Biochemist: The target is a bacterial MmcQ/YjbR family DNA-binding protein: MKDRLLAKPEAELDYPFGPDAAVFKVQGKMFALLYQRGGSECVNLKCDPHEAVGLRDLFAAVTPGYHMNKRHWNSVRLDGSVPDGELQRMIDQSYTLVVRGLPAATRRGLEARHGRAALYGVTA

The starting binder is a nanobody, numbered sequentially along its chain: QLQLVESGGGLVQAGGSLRLSCTASGSNFKMGWFRQGPGKEREFVAVIFVSDGSTYYVDSVKGRFTISRDNAKNTLYLQMNSLKSEDTAVYYCAAYEDDENVPIYWGKGTRVTVSS

The two are predicted to dock like this:
């Protein structure tokens, strides 16, 4: 999981809460939180509020964001029940939402270094 | 604006215990303790997530320090047991926004000195 999150452009790993919660950031803004809960690995990912509700209805492993603003974040239990392609889409969307929320100058710098497709996907 | 007021610092012998308190004027943040030892940068000690009570610690204090919060009193605590000389520092109460990983609000600090 860490390697997949770090594959996002300029992704940085940090431990601002000690070793038991891994924070993944782009330009200082968190796009994923990786931790253990109830013996399972879990990842918190940012999501559009309407889509977040739909994903919770579709997948038992997807719940309102633990440790987070529950309107904008989901917690995903990494027990294999969420298809890998769907999990990758959730990761990509979380990263994109965070990048789109960055200050305009910072966002334009990322676009110049990486291109819009790498940041936002094929329809950038 | 959120205001944070620490208390409970002092001089204590190695192996002793001390309890720090922090009164907050607001609620619904994750809150934590940081410390700055002589000649060192400020470092993370502990955090509590207000919404669910989950806690995380720096490794050097695990098993010795306990962070807790009294929601009714808006008071954050740090119980420090088995104190060592390396725990000597100014201790700061800190507060975060929900989705931030860096504190936005800081107290003025309370000094803890652990004598051998």
């Amino acid at each position: 999981m860490k390697d997949r999150l770090l594959a996002k452009p300029e992704a940085e790993l940090d431990y601002p809460f000690g070793p038991d919660a891994a924070v993944f950031k782009v330009q200082g803004k968190m796009f994923a939180l990786l931790y253990q809960r109830g013996g399972s690995e879990c990842v918190n990912l940012k999501c559009d509020p309407h889509e977040a509700v739909g994903l919770r209805d579709l997948f038992a492993a997807v719940t309102p964001g633990y440790h987070m603003n529950k309107r904008h974040w989901n917690s995903v239990r990494l027990d294999g029940s969420v298809p890998d392609g769907e999990l990758q889409r959730m990761i990509d969307q979380s990263y994109t939402l965070v990048v789109r929320g960055l200050p305009a100058a910072t966002r334009r710098g990322l676009e110049a270094r990486h291109g819009r497709a790498a940041l936002y996907g094929v329809t950038a | 604006q959120l205001q944070l007021v620490e208390s409970g610092g002092g001089l204590v012998q190695a192996g002793g215990s001390l309890r720090l308190s922090c009164t907050a004027s607001g609620s619904n943040f994750k809150m934590g303790w940081f410390r700055q030892g002589p000649g060192k940068e400020r470092e993370f000690v502990a955090v509590i997530f207000v919404s669910d009570g989950s806690t995380y610690y720096v490794d050097s204090v695990k098993g010795r320090f306990t962070i807790s919060r009294d929601n009714a009193k808006n008071t954050l605590y740090l119980q420090m047991n088995s104190l060592k000389s390396e725990d000597t520092a100014v201790y700061y109460c800190a507060a975060y926004e929900d989705d931030e990983n860096v504190p936005i609000y800081w107290g003025k600090g309370t000094r803890v000195t652990v004598s051998s």

Structural biologist: All structures and binding effects here are computed predictions, not experimental measurements.

Biochemist: What do the binder substitutions K30V and Y96W do?

Structural biologist: Together they are predicted to stabilize the complex, so this becomes the working design. Positions 30 in CDR1 and 96 in CDR3 lie against target F17 before and after. Binder F29 gains contact with target F17 and M30, though some contacts elsewhere disappear. More hydrophobic surroundings probably suit the phenyl ring, but neither substitution can take sole credit.

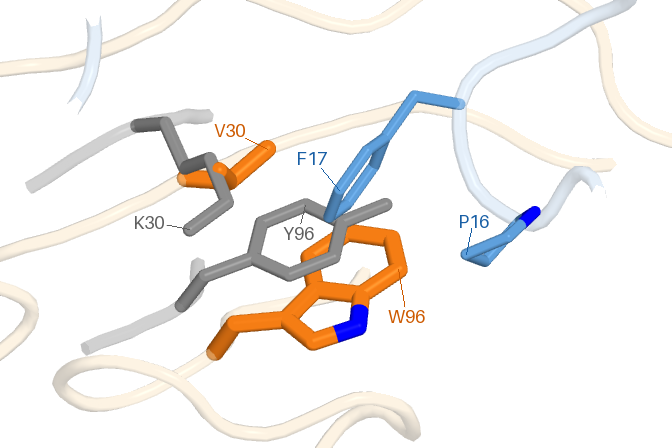
Y96W and K30V, with old side chains gray, new ones orange, and target P16 and F17 blue. Dashes in these pictures mark polar contacts in a single prediction; the discussion ignores those that don't recur across predictions.

Biochemist: What about adding D52N, Y56E, D99Q and E100I?

Structural biologist: That variant is predicted to destabilize the complex greatly and is dropped. Binder D52 and Y56 both hydrogen-bond to target H67 beforehand. The variant has no reliable placement, so I can only suggest that glutamate at 56 sacrifices ring packing and repels target D20.

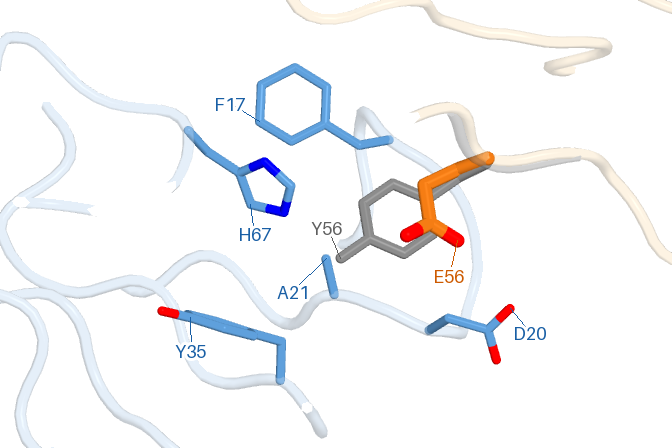
Y56E laid onto the earlier design's pose, near target D20, A21 and H67.

Biochemist: And E100R with P103W, in CDR3?

Structural biologist: The pair is predicted to stabilize the complex, and both are kept. Where proline has no consistent contact, binder W103 packs against target F17 and hydrogen-bonds to the P16 backbone. Position 100 only grazes target K29 either way. Tryptophan looks the likelier contributor, although its effect isn't isolated.

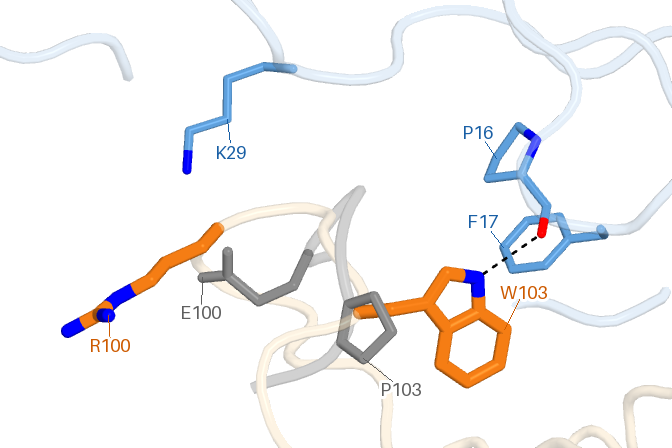
E100R and P103W near target P16, F17 and K29, with the old binder laid onto the new pose.

Biochemist: How do V47D, S51F, D52T and W103L fare?

Structural biologist: They are predicted to destabilize the complex severely, and the working design stands. No dependable arrangement emerges. Binder V47 and W103 ordinarily touch target F17, while binder D52 pairs with target K70. Putting a charge beside the phenyl ring and removing that salt bridge could both hurt.

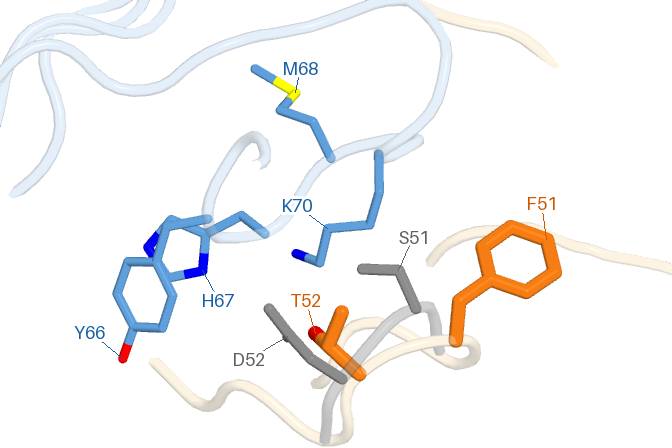
S51F and D52T laid onto the earlier design's pose, beside target Y66, H67, M68 and K70.

Biochemist: What happens with F49Y and N101D?

Structural biologist: Strong destabilization is predicted, with no trustworthy structure, so neither is adopted. Binder F49 rests against target F17 and H67, and binder N101 hydrogen-bonds to the target's M30 backbone. An added hydroxyl or a new charge might be poorly accommodated, but I can't separate them here.

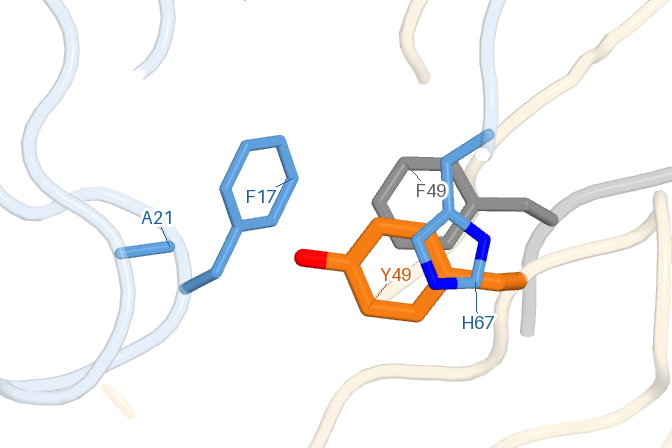
F49Y beside target F17, A21 and H67.

Biochemist: What does S51H do alone?

Structural biologist: It is predicted to stabilize the complex greatly and joins the working design. This CDR2 serine hydrogen-bonds to the backbone of target H67, whereas histidine lies along target H67, M68 and N69. Covering more of that loop plausibly outweighs the lost bond in this setting.

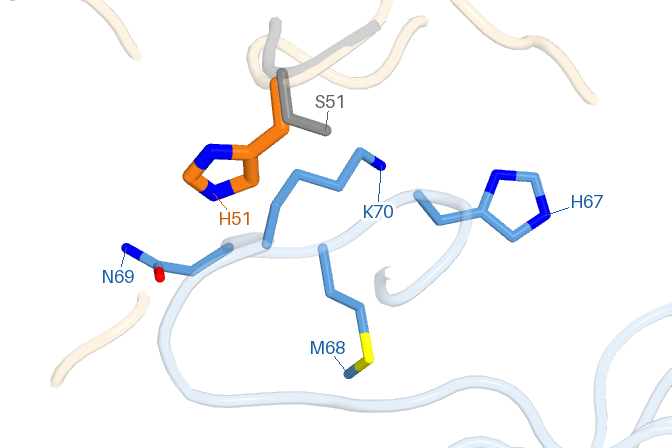
S51H with target H67, M68, N69 and K70.

Biochemist: And nearby, S54Q with Y56W?

Structural biologist: These are predicted to destabilize the complex and are left out. Both original residues hydrogen-bond to target H67, while their replacements only pack against it. Tryptophan also reaches target F17 and Y35, but binder H51 loses some packing and binder D52 loses its salt bridge. The extra bulk may displace CDR2.

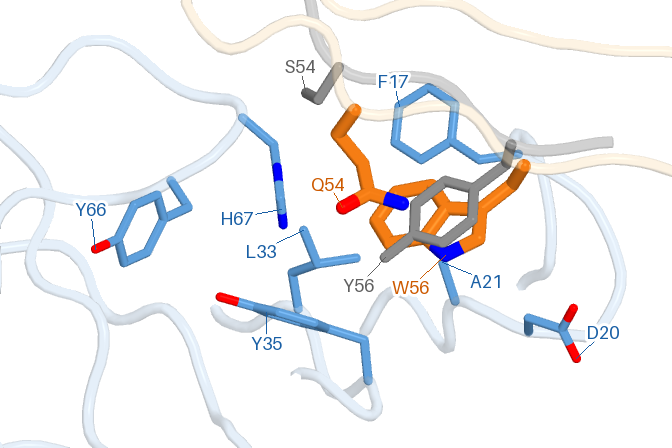
Y56W and S54Q among target residues including F17, Y35, Y66 and H67.

Biochemist: What about I104G, toward the end of CDR3?

Structural biologist: It is predicted to destabilize the complex markedly, so isoleucine stays. Neither residue touches the target consistently, yet binder H51 loses its packing along target H67, M68 and N69. Local contacts don't explain this; glycine may act indirectly through loop shape.

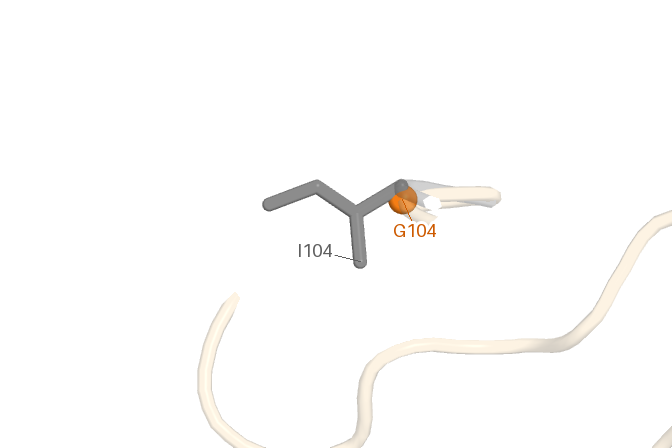
I104G, with no target residue close enough to draw.

Biochemist: Suppose the substitutions are Y56F, D99L, R100E and W103L.

Structural biologist: A large destabilization is predicted, and the variant is set aside without a credible binding geometry. Phenylalanine lacks the hydroxyl that binder Y56 can offer target H67, and leucine lacks the indole that binder W103 presents to target P16 and F17. Either loss could matter.

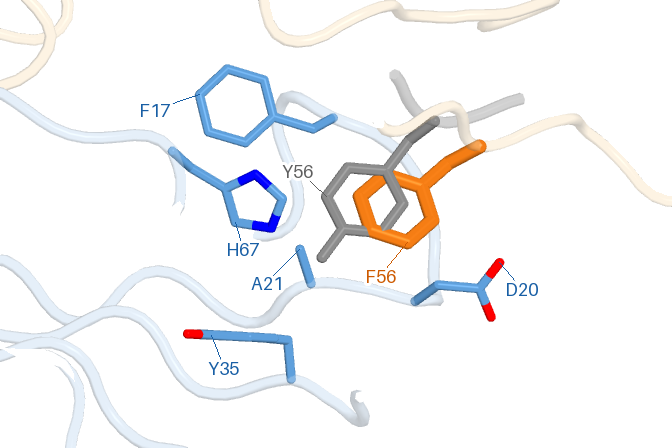
Y56F near target D20, A21 and H67.

Biochemist: How about F49L and D52F?

Structural biologist: They are predicted to destabilize the complex sharply, so neither is kept. The new contacts are uncertain. Leucine removes an aromatic ring from beside target F17 and H67, and phenylalanine cannot replace aspartate's salt bridge to target K70, which may together explain the result.

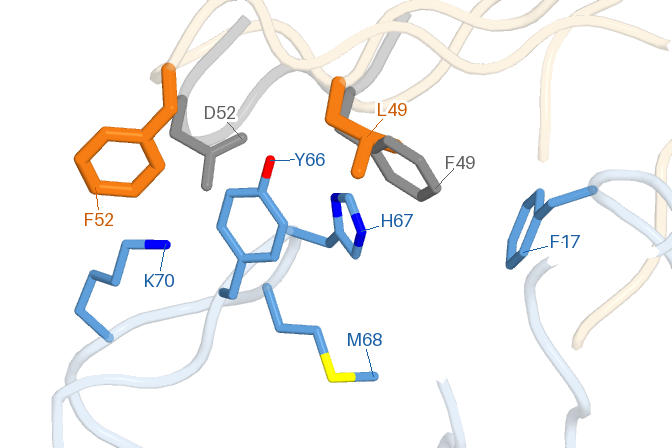
D52F and F49L laid onto the earlier design's pose, near target F17, H67 and K70.

Biochemist: What does N101D do by itself?

Structural biologist: Alone, it is predicted to destabilize the complex greatly, and the working design is unchanged. Asparagine hydrogen-bonds to the backbone of target M30, in a strand, while the variant cannot be placed reliably. Exchanging an amide for a charged group with no donor may be unfavorable in this version of CDR3.

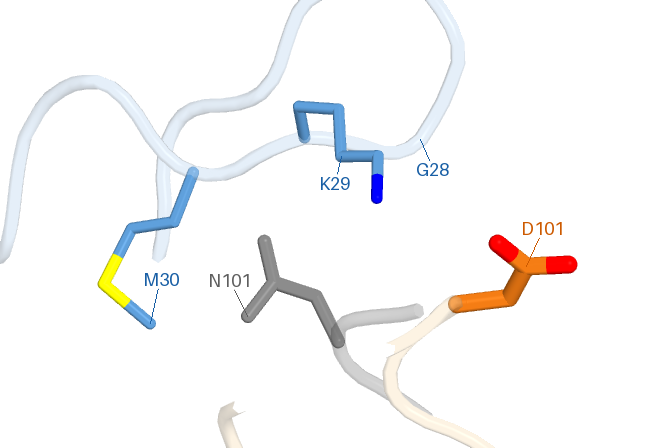
N101D laid onto the earlier design's pose, beside target G28, K29 and M30.

Biochemist: And F49W, H51D, W96F and N101D together?

Structural biologist: This set is predicted to destabilize the complex heavily and is discarded, with no convincing pose. It alters binder F49 and W96, both against target F17, and binder H51 along the target's H67 loop. Disturbed packing is plausible, although N101D could suffice.

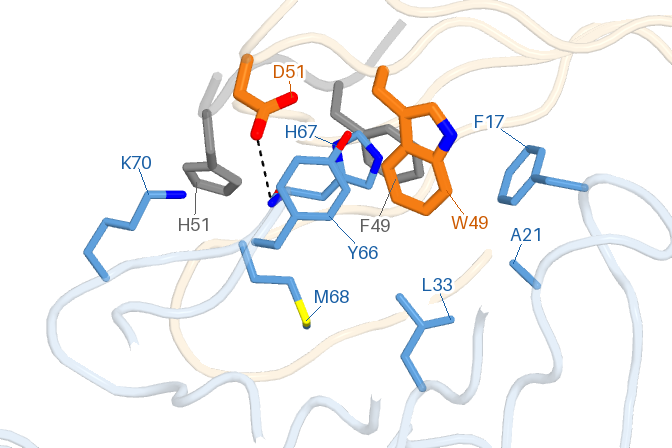
H51D and F49W near target F17, H67 and M68.

Biochemist: What if F49W and N101D come with H51S and V102N?

Structural biologist: Again the prediction is strong destabilization, so nothing carries forward. The bound arrangement is unresolved. Binder V102 has no regular target contact to lose, whereas tryptophan might crowd the space binder F49 fills against target F17 and H67.

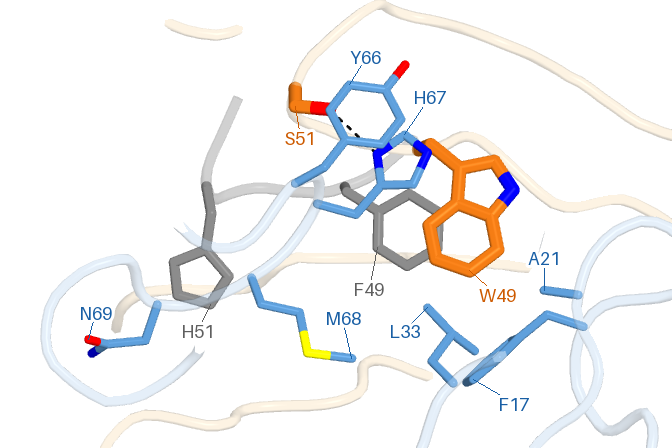
F49W and H51S with target F17, H67, M68 and N69.

Biochemist: How do S54R, Y56K, R100K and N101R turn out?

Structural biologist: They are predicted to destabilize the complex substantially and aren't retained. No clear docking remains. The binder's S54 and Y56 hydrogen bonds to target H67 are probably disrupted, and arginine at 101 would bring positive charge toward target K25 and K29.

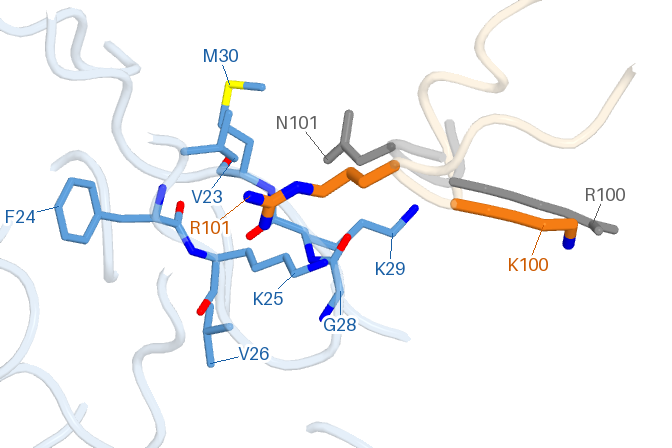
N101R and R100K laid onto the earlier design's pose, near target K25, K29 and M30.

Biochemist: What about H51S, N101D, V102N and I104G?

Structural biologist: That combination is predicted to stabilize the complex and becomes the working design. Binder S51 trades histidine's packing for hydrogen bonds to the target's H67 and M68 backbone. Binder D101 keeps the bond to target M30, adds a backbone hydrogen bond with target K25 and lies against K29. Binder N102 just brushes target K25, and position 104 still makes no lasting contact.

N101D and I104G are each strongly unfavorable alone, so context matters. Perhaps glycine and the other changes let CDR3 settle differently against the target's strands.

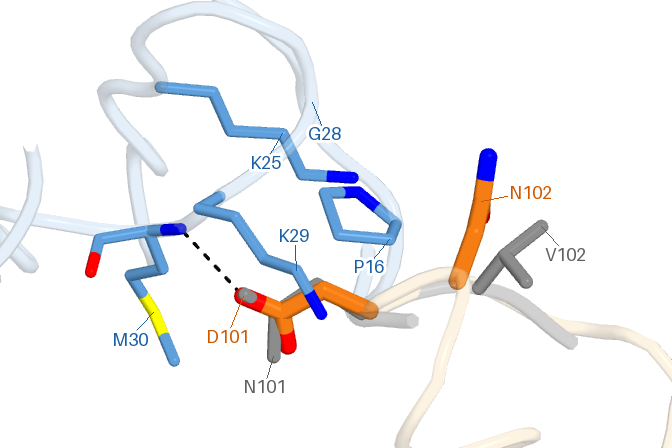
N101D and V102N beside target K25, K29 and M30.

Biochemist: From there, what do S51M and R100K do?

Structural biologist: They are predicted to destabilize the complex, so serine and arginine stay. Methionine scarcely reaches target M68 and gives up serine's bonds to the backbone, while binder D52 loses its salt bridge. Position 100 remains peripheral with either side chain, which points tentatively to the methionine.

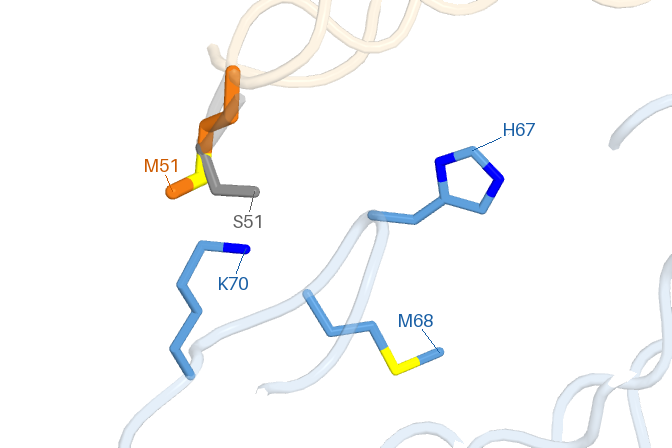
S51M near target H67, M68 and K70.

Biochemist: And D52H alone?

Structural biologist: This substitution is predicted to destabilize the complex greatly and is rejected. Aspartate bonds to the target's H67 backbone and pairs with K70; histidine instead leans on target Y66. Neighboring binder S51 also loses its hydrogen bonds, suggesting that the small acidic residue holds this part of CDR2 in position.

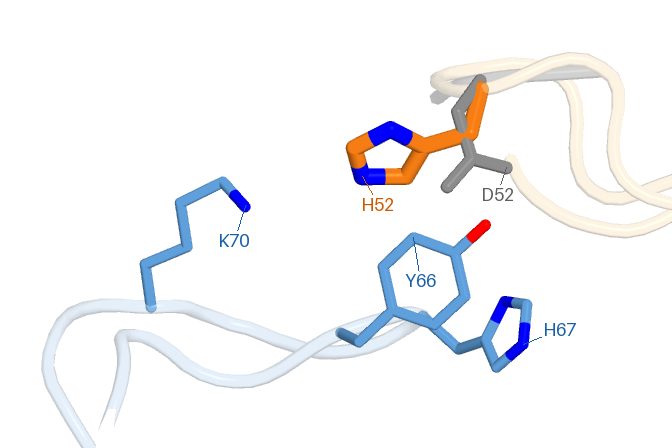
D52H near target Y66, H67 and K70, with the old binder laid onto the new pose.

Biochemist: What happens with Y56E and W103F?

Structural biologist: The pair is predicted to destabilize the complex strongly and isn't kept. Glutamate still hydrogen-bonds to target H67 but loses tyrosine's packing against target D20 and A21. Phenylalanine touches target P16 and F17 without tryptophan's hydrogen bond, and binder D101 loses its bond to target M30. Both positions seem to benefit from combining a ring with a donor.

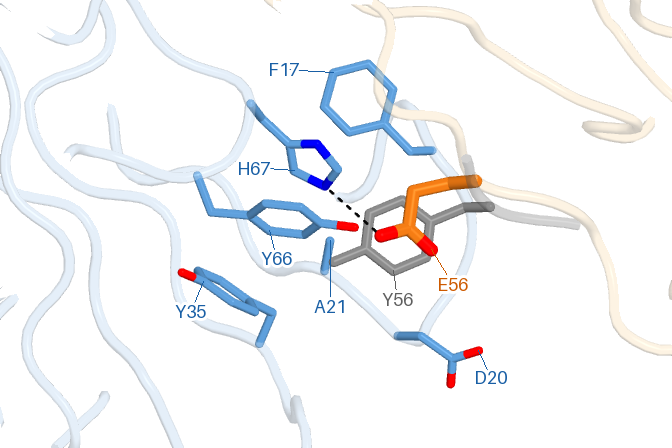
Y56E among target residues including D20, A21 and H67.

Biochemist: Which design comes out best overall?

Structural biologist: The one carrying K30V, Y96W, E100R, N101D, V102N, P103W and I104G, with position 51 back to serine. Its complex is predicted to be far more stable than the starting one, with a confidently modelled interface.

Its sequence is: QLQLVESGGGLVQAGGSLRLSCTASGSNFVMGWFRQGPGKEREFVAVIFVSDGSTYYVDSVKGRFTISRDNAKNTLYLQMNSLKSEDTAVYYCAAWEDDRDNWGYWGKGTRVTVSS

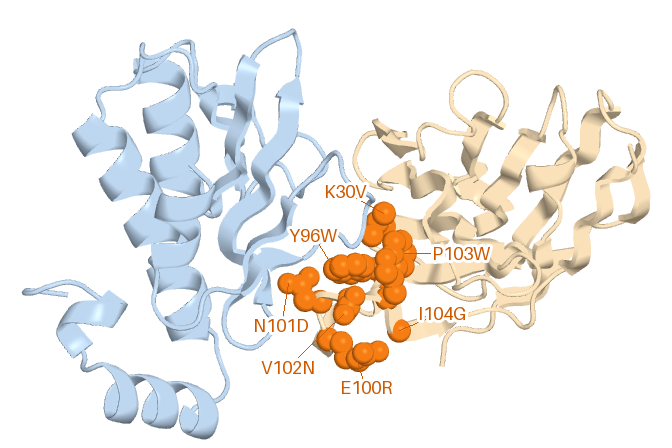
The whole final complex, with the target pale blue, the binder pale orange, and side chains that differ from the start as orange spheres.

Biochemist: So what does this target want from a binder?

Structural biologist: The predictions favor a hydrophobic, largely aromatic cradle for the target's loop residue F17, built from binder V30, F44, V47, F49, W96 and W103. At the target loop from Y66 to K70, they favor precise polar contacts: aspartate at binder 52 for the salt bridge, with serine at 54 and tyrosine at 56 bonding to target H67. Binder 51 can be serine or histidine, depending on context. Along target K25, K29 and M30, CDR3 relies mainly on hydrogen bonds involving backbone, and binder D101 is favored only alongside its accompanying substitutions.

They argue against adding charge to the cradle, shrinking its rings, replacing binder D52 or Y56, or introducing N101D or I104G alone. Every variant replacing binder F49 also fares poorly, though that evidence, like the evidence for 56 and 103, comes entirely from combined substitutions.